A nanobody against a DUF465 domain-containing protein

A glutamine on a helix of the target, a DUF465 domain-containing protein from Acidobacteriota, sits at the center of this binding site. Hydrophobic side chains flank it, and acidic residues and arginines lie farther out. All structures and binding effects here come from calculation rather than experiment.

Target sequence: MMREPMVQEGFEISPRFRRSIEERIARLEEGADFDEAQLQFLTDQDHIRRQVRLVAVERAEALRMRLFLDRAGTRLPRPLIALDKKIS

Starting nanobody: QVQLVESGGGLVQPGGSLRLSCAASRSLSSFISVGWYRQAPGKERESVASHNRRGKTLYADSVKGRFTISRDNAKNTVYLQMNSLKPEDTAVYYCTTIDRETLEQSWGQGTQVTVSS

Backbone model:
Amino acid sequence: MMREPMVQEGFEISPRFRRSIEERIARLEEGADFDEAQLQFLTDQDHIRRQVRLVAVERAEALRMRLFLDRAGTRLPRPLIALDKKIS
Amino acid sequence: QVQLVESGGGLVQPGGSLRLSCAASRSLSSFISVGWYRQAPGKERESVASHNRRGKTLYADSVKGRFTISRDNAKNTVYLQMNSLKPEDTAVYYCTTIDRETLEQSWGQGTQVTVSS
């Protein structure tokens, strides 16, 4: 179920932090795909059900992190041009 | 219920190649994963290749680098390309699917692959 806030609030994150979240998303999605492909190698139905739940959890976490990144702006470092303006 | 029909098996010399096909009676999107397993006489069946619905593949160590699983969603068909075949690969090969909603596994009737001089 999606939640819609009554008031939008913007926030910014550094490019380094954004990349770290992107890397975690990639690991979660790669792990989910591995776990899903591994189902064919399982013989126990209870194990299959537990692994399908694990896949769902991994994908839900990755989705939450993607939605976080969609809401975040990217904070850029201040350019050195501002220092030049003080000189003049 | 799903019907799976394998084809493409046969007799081949060591080092040869075969391509197996598996036609499914439903869209491949109905399955959380598709795969291939094999059973040699007197042995337990073993999974050899798997393909999830997003393109991730896994292989048994004994076939890694020699076998390639693929799919054609438009034709509802799963393939197993088998290269560098060895006598140890002699088995009946079965296509398998796991239903996305029920998680029930389905099997084809199998196709014989024989690797012999």
């Amino acid at each position: 179920m999606m939640r819609e806030p009554m008031v939008q609030e913007g926030f910014e994150i550094s490019p380094r932090f954004r990349r770290s979240i992107e890397e975690r998303i990639a690991r979660l999605e790669e792990g989910a795909d591995f776990d899903e492909a591994q189902l064919q190698f399982l013989t126990d139905q209870d194990h299959i059900r537990r692994q399908v739940r694990l896949v769902a959890v991994e994908r839900a976490e990755a989705l939450r992190m993607r939605l976080f990144l969609d809401r975040a702006g990217t904070r850029l470092p201040r350019p050195l041009i501002a220092l030049d303006k003080k000189i003049s | 219920q799903v019907q799976l029909v394998e084809s493409g098996g046969g007799l081949v010399q060591p080092g040869g190649s075969l391509r197996l096909s598996c036609a499914a009676s439903r869209s491949l999107s109905s399955f959380i994963s598709v795969g291939w397993y094999r059973q040699a006489p007197g042995k337990e069946r073993e999974s050899v290749a798997s393909h999830n619905r997003r393109g991730k593949t896994l292989y048994a160590d004994s076939v890694k680098g020699r076998f390639t699983i693929s799919r054609d969603n438009a034709k509802n068909t799963v393939y197993l390309q088998m290269n560098s075949l060895k006598p140890e690969d002699t088995a009946v090969y079965y296509c398998t699917t796991i239903d996305r909603e029920t998680l029930e596994q389905s099997w084809g009737q199998g196709t014989q692959v024989t690797v012999s001089s």

Numbering runs sequentially along each chain, with no antibody scheme. The glutamine is the target's Gln40, initially hydrogen-bonded to the binder's Ser33, Thr96 and Gln105. Every substitution is in the binder, and each mutant is built from and compared with the reference, the best design so far.

1. Q: What does Val34→Thr do in CDR1? A: Predicted binding is essentially unchanged, so the reference stays. Both side chains only graze the target's Gln40. They are similar in shape, and the added hydroxyl finds no target partner.

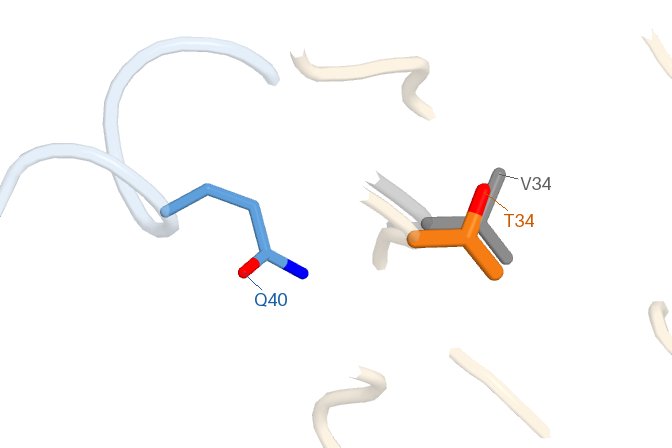
Val34→Thr beside the target's Gln40, with the old side chain gray, the new one orange and target residues blue. Each close-up shows one of several predicted models, with close polar atoms joined by dashes; the discussion ignores those that don't recur across predictions.

2. Q: How do Gly35→Asn in CDR1, Arg54→Glu in CDR2 and Thr97→Leu in CDR3 fare together? A: Predicted binding is far weaker, and no reliable pose emerges. Arg54 lay against the target's Asp33, which could repel a glutamate, although the target's Arg59 is also close. The other substitutions add bulk near the target's Gln40, so the cause cannot be singled out.

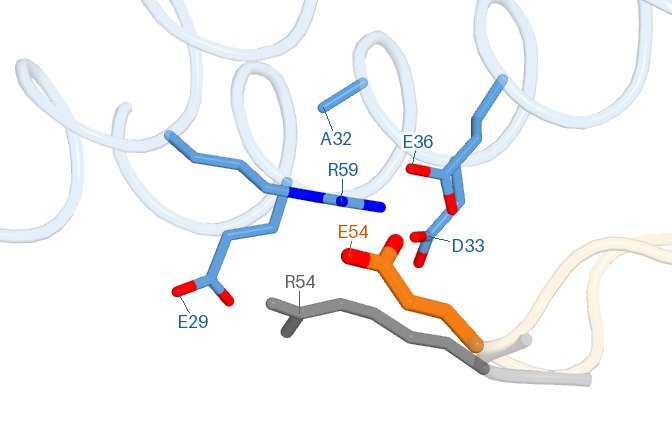
Arg54→Glu, laid onto the earlier design's pose, with the target's Glu29, Asp33, Glu36 and Arg59.

3. Q: What comes of Leu103→Val in CDR3? A: Predicted affinity is higher, and this mutant becomes the reference. Valine keeps the backbone hydrogen bond to the target's Gln45 and the packing against its Arg49 and Val52, but loses touch with Ile48. A shorter side chain may fit more easily, though the contacts alone do not explain the gain.

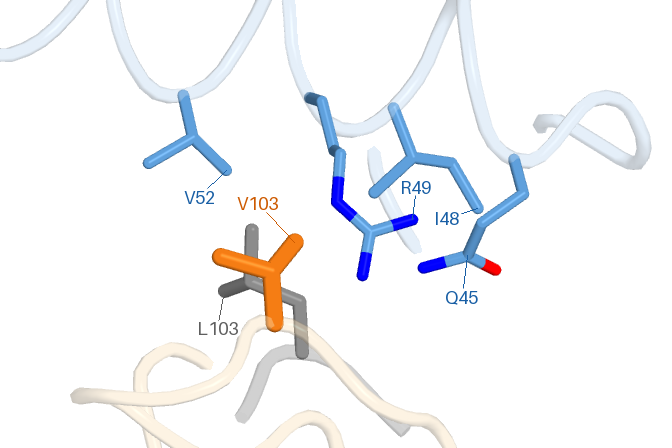
Leu103→Val with the target's Gln45, Ile48, Arg49 and Val52.

4. Q: What is the effect of Ser33→Val in CDR1? A: It is computed to be strongly unfavorable, leaving the binder without a trustworthy placement. Ser33 hydrogen-bonded to the target's Gln40 through both side chain and backbone. Valine has no hydroxyl, and with these neighbors the polar link may be hard to spare.

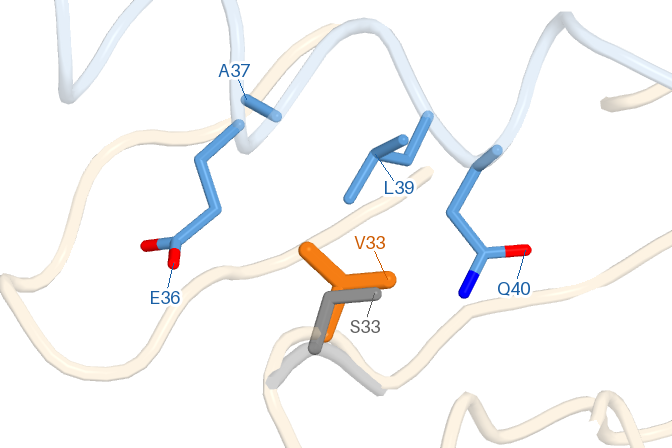
Ser33→Val with the target's Glu36, Ala37, Leu39 and Gln40.

5. Q: What about Ser33→Thr, Arg53→Thr and Val103→Gly, spread across the three CDRs? A: The mutant scores far below the reference. The pose shifts, and Thr33 rests on the target's Leu39 instead of bonding to Gln40. Gly103 keeps the backbone bond to the target's Gln45 but has no side chain to cover Arg49 and Val52. Position 53 stays marginal, while the binder's Ser47 and Ser50 lose the target's Phe41. Any of these changes could contribute.

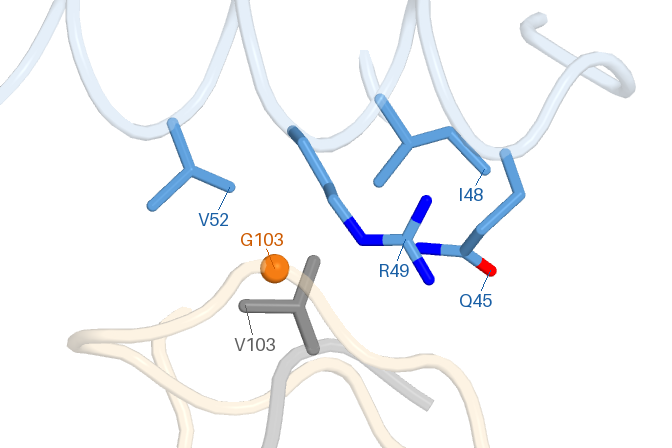
Val103→Gly with the target's Gln45, Ile48, Arg49 and Val52.

6. Q: How does Arg54→Trp in CDR2 perform with Thr102→Asn and Glu104→Gln in CDR3? A: Predicted affinity is much lower, and the pose is uncertain. Tryptophan cannot replace Arg54's salt bridge to the target's Asp33. Thr102 had a backbone bond to the target's Arg49, and Glu104 offered a negative charge near it. Losing complementary charges is a plausible but unisolated cause.

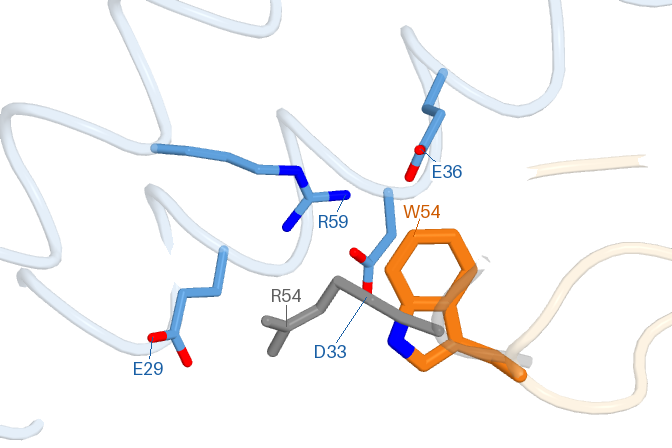
Arg54→Trp with the target's Glu29, Asp33, Glu36 and Arg59.

7. Q: What happens with Ser50→Pro in CDR2? A: It is predicted to diminish binding sharply, and no convincing complex forms. Ser50 hydrogen-bonded to the backbone of the target's Ala37 and nestled against Gln40 and Phe41. Proline cannot donate that bond and may also distort the binder's strand.

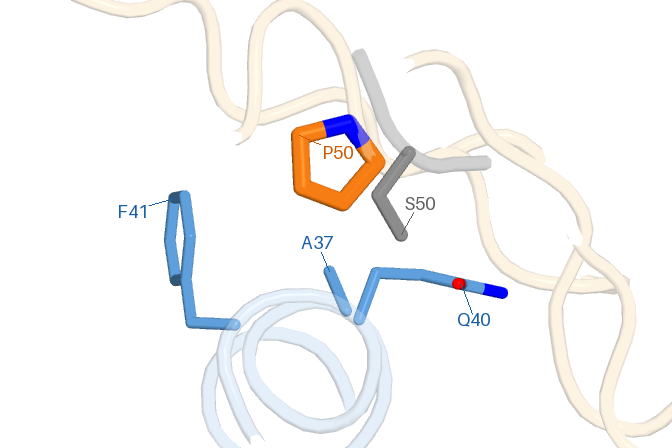
Ser50→Pro with the target's Ala37, Gln40 and Phe41.

8. Q: Where does Ser33→Ile in CDR1 lead? A: Predicted binding is much weaker, with no dependable pose. Like valine, isoleucine removes the hydroxyl that bonded to the target's Gln40. In this background, a branched side chain seems a poor trade for serine.

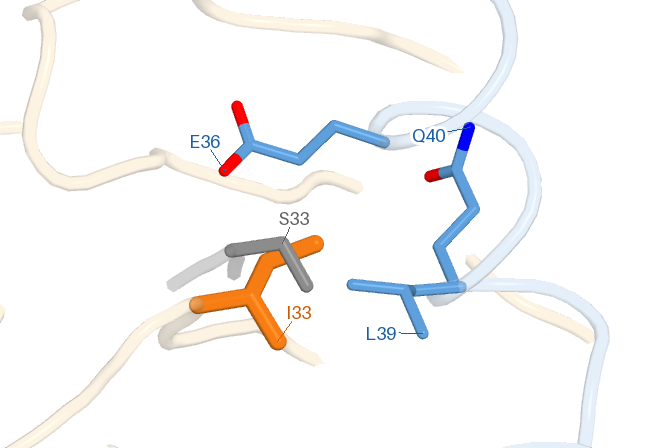
Ser33→Ile with the target's Glu36, Leu39 and Gln40.

9. Q: What follows from Tyr59→Arg in CDR2 plus Thr97→Val and Ile98→Val in CDR3? A: The combination is computed to be highly unfavorable, and its docking is unresolved. Ile98 lay against the target's Leu39 and Gln40, so shortening it may loosen that packing. Tyr59 and Thr97 hardly reached the target, but replacing them could affect the binder's own fold.

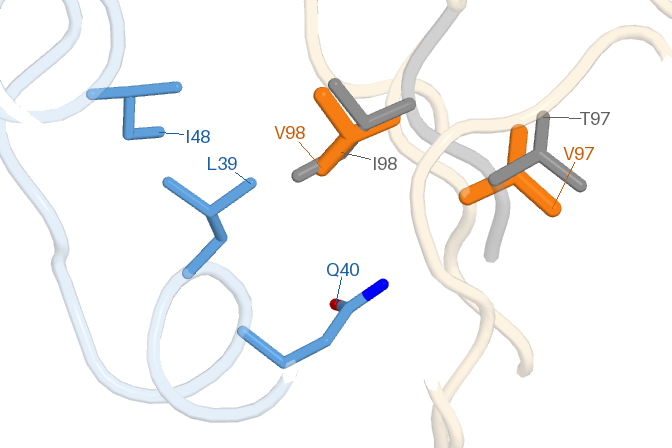
Ile98→Val and Thr97→Val with the target's Leu39, Gln40 and Ile48.

10. Q: How does Ser33→Val in CDR1 fare alongside Val103→Ala and Gln105→Arg in CDR3? A: The set is predicted to boost binding and becomes the reference. Where Gln105 bonded only to the target's Gln40, Arg105 hydrogen-bonds to the backbone of the target's Leu39, Gln40 and Leu42, bonds through its own backbone to Gln45, and leans on Ile48. Ala103 keeps valine's contacts and adds the target's Ile48. Val33 gives up serine's bonds, and the binder's Thr96 also loses its bond to the target's Gln40. Since Ser33→Val alone was computed to be unfavorable, the CDR3 pair evidently compensates, perhaps through arginine's long reach to backbone carbonyls.

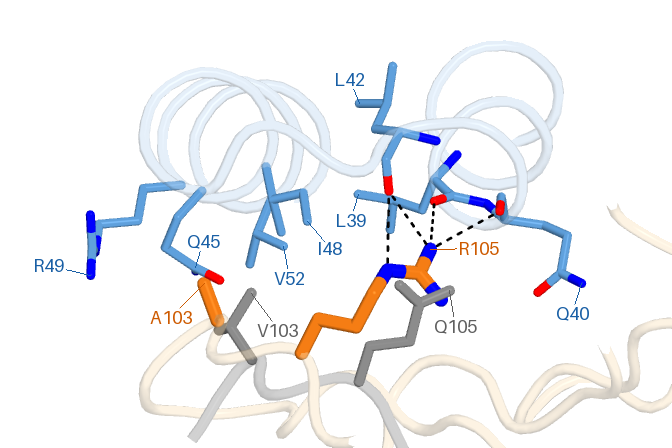
Val103→Ala and Gln105→Arg with the target's Leu39, Gln40, Leu42, Gln45, Ile48, Arg49 and Val52.

11. Q: What do Arg54→Gln in CDR2 and Ile98→Ala and Thr102→Ser in CDR3 do? A: Predicted affinity is far lower, with no credible pose. Glutamine lacks the charge for Arg54's salt bridge to the target's Asp33, and alanine is probably too short to cover the target's Leu39 and Ile48 as Ile98 did. Thr102 merely brushed the target's Arg49, making the other two likelier causes.

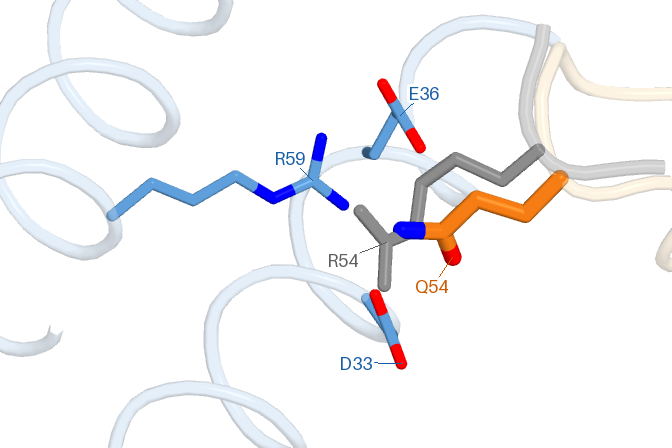
Arg54→Gln with the target's Asp33, Glu36 and Arg59.

12. Q: What results from Asn52→Gly in CDR2? A: Predicted binding is stronger, and the mutant takes over as the reference. Asparagine's hydrogen bond to the target's Glu36 disappears, but the binder's Ile32 now reaches the target's Val55, and Val33 settles against the target's Ala37 and Leu39. Removing the side chain appears to let CDR1 pack closer, outweighing the lost bond.

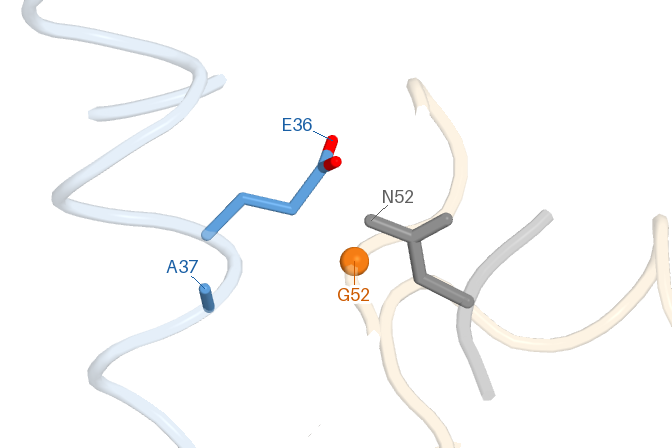
Asn52→Gly with the target's Glu36 and Ala37.

13. Q: How does Gly35→Pro in CDR1 compare? A: It scores well below the reference. Proline presses on the target's Gln40, which glycine scarcely met, and the binder's Ser50 gains a bond there. However, the CDR1 packing gained with Gly52 vanishes, and the binder's Arg100 nears the like-charged Arg59 of the target. The ring probably takes up space needed for a close fit.

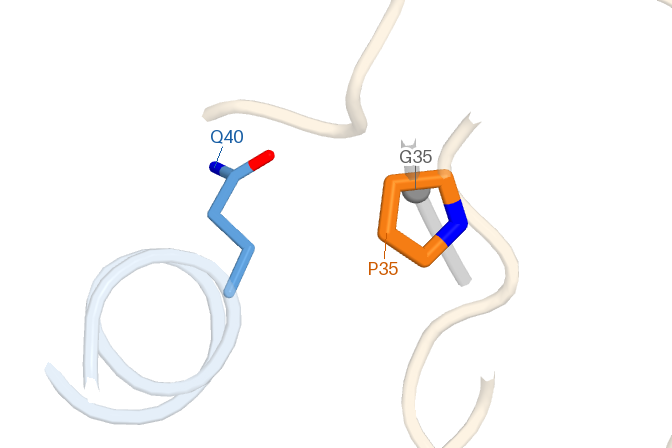
Gly35→Pro with the target's Gln40.

14. Q: What about Ser50→Arg and Leu58→Tyr in CDR2 with Arg100→Tyr in CDR3? A: Together they are predicted to diminish binding greatly. Arg50 touches the target's Ala37 and Gln40 but lacks serine's hydrogen bond. Leu58 covered the target's Phe34, Ala37, Gln38 and Phe41, whereas Tyr58 holds no lasting contact. Position 100 remains peripheral. The larger CDR2 side chains may push the surfaces apart, though neither is tested alone.

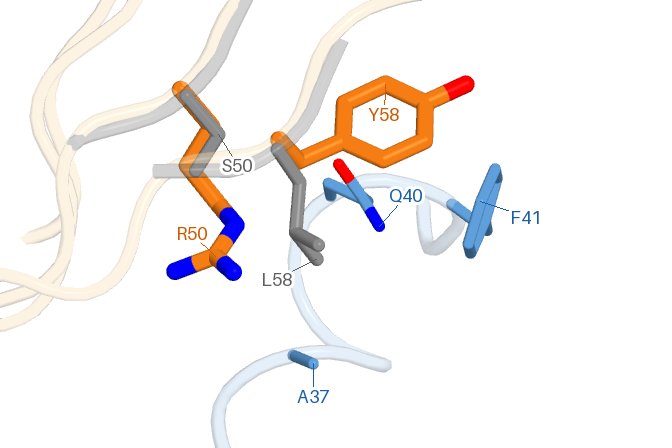
Leu58→Tyr and Ser50→Arg with the target's Ala37, Gln40 and Phe41, the old binder laid onto the new pose.

15. Q: What does Thr96→Trp do at the base of CDR3? A: Predicted affinity falls steeply. In the reference, Thr96 has a backbone hydrogen bond with the target's Gln40, and tryptophan replaces this with packing. The binder's Val33 and Tyr37 both lose their packing against that glutamine, suggesting that the large ring crowds its pocket.

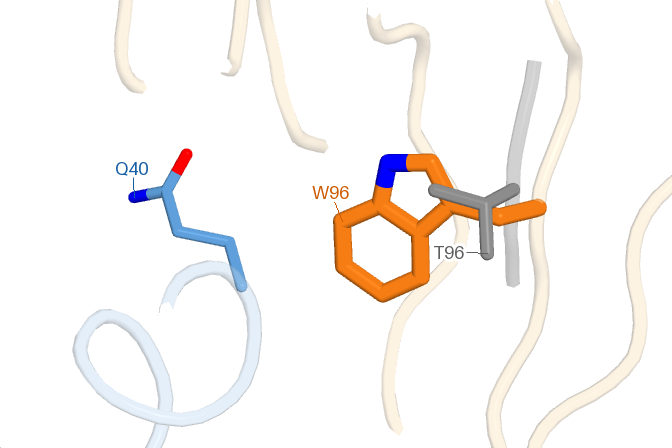
Thr96→Trp with the target's Gln40.

16. Q: How does Lys56→Val in CDR2 turn out? A: The mutant scores about level with the reference, which is retained. Valine still meets the target's Asp33 and Ala37 but no longer reaches Phe34. Lysine made no salt bridge here, which may explain why its charge is dispensable.

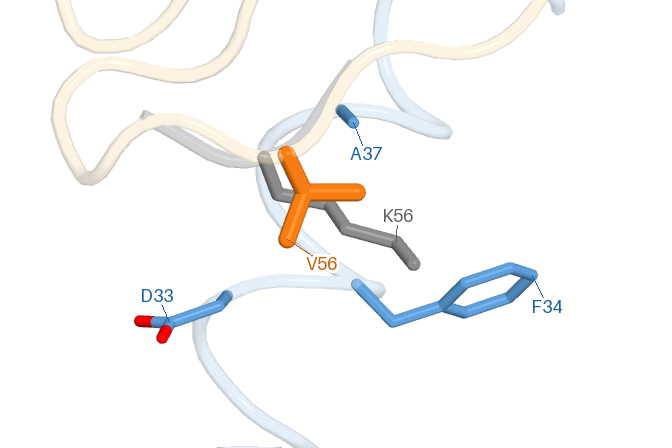
Lys56→Val with the target's Asp33, Phe34 and Ala37.

17. Q: What is the outcome of Ser50→Lys in CDR2? A: Predicted binding is far weaker. Lysine gains a salt bridge to the target's Glu36 but loses serine's bond to the Ala37 backbone, and the binder's Val33 parts from the target's Ala37 and Gln40. With the proline and arginine mutants, this suggests that the position needs a small hydrogen-bond donor.

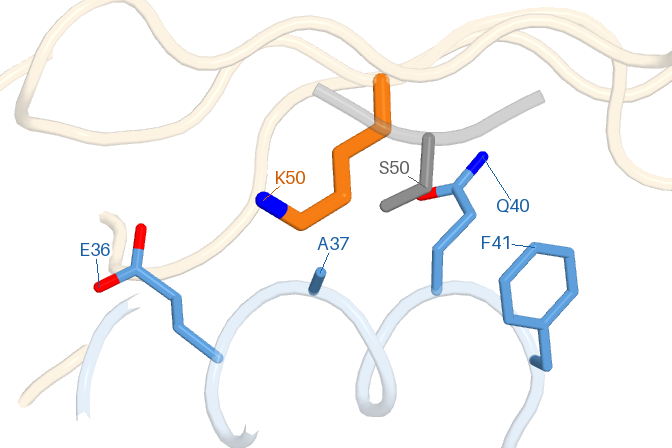
Ser50→Lys with the target's Glu36, Ala37, Gln40 and Phe41.

The best design overall is mutant 12, which differs from the start by Ser33→Val, Asn52→Gly, Leu103→Ala and Gln105→Arg. Its predicted binding is far stronger than that of the starting nanobody, and its modelled interface is confident.

Final nanobody: QVQLVESGGGLVQPGGSLRLSCAASRSLSSFIVVGWYRQAPGKERESVASHGRRGKTLYADSVKGRFTISRDNAKNTVYLQMNSLKPEDTAVYYCTTIDRETAERSWGQGTQVTVSS

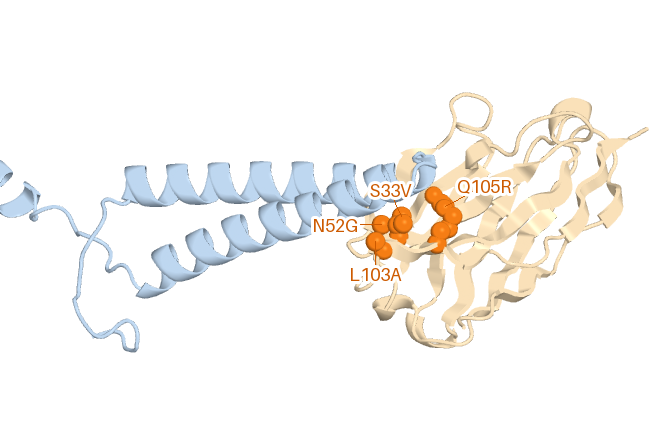
The whole final complex, with the target pale blue, the binder pale orange and side chains that differ from the start as orange spheres.

The predictions favor a binder that surrounds the target's Gln40 with hydrogen bonds and leaves it room. The binder's Tyr37, Ser47 and Arg105 and the backbones of Val34 and Thr96 provide those bonds, with Arg105 also reaching the backbone of the target's Leu39 and Leu42. Small residues suit the close approach: glycine at binder positions 35 and 52, and serine at 50 to bond with the target's Ala37. Valine at 33 is favored only in company with Ala103 and Arg105.

Around this center, the models favor aliphatic packing: Ile32 and Ile98 against the target's Leu39 and its neighbors, Leu58 over the target's Phe34 and Phe41, and a compact side chain at 103 against its Arg49 and Val52. At the rim, the binder's Arg54 and Glu104 end up paired with the target's Glu29 and Arg49 and seem worth keeping, though neither is changed alone. Binder positions 34 and 56 tolerate the substitutions tried. The predictions argue against proline at 35 or 50, long or bulky side chains at 50 or 96, and any new contact gained at the expense of the close fit around the target's Gln40.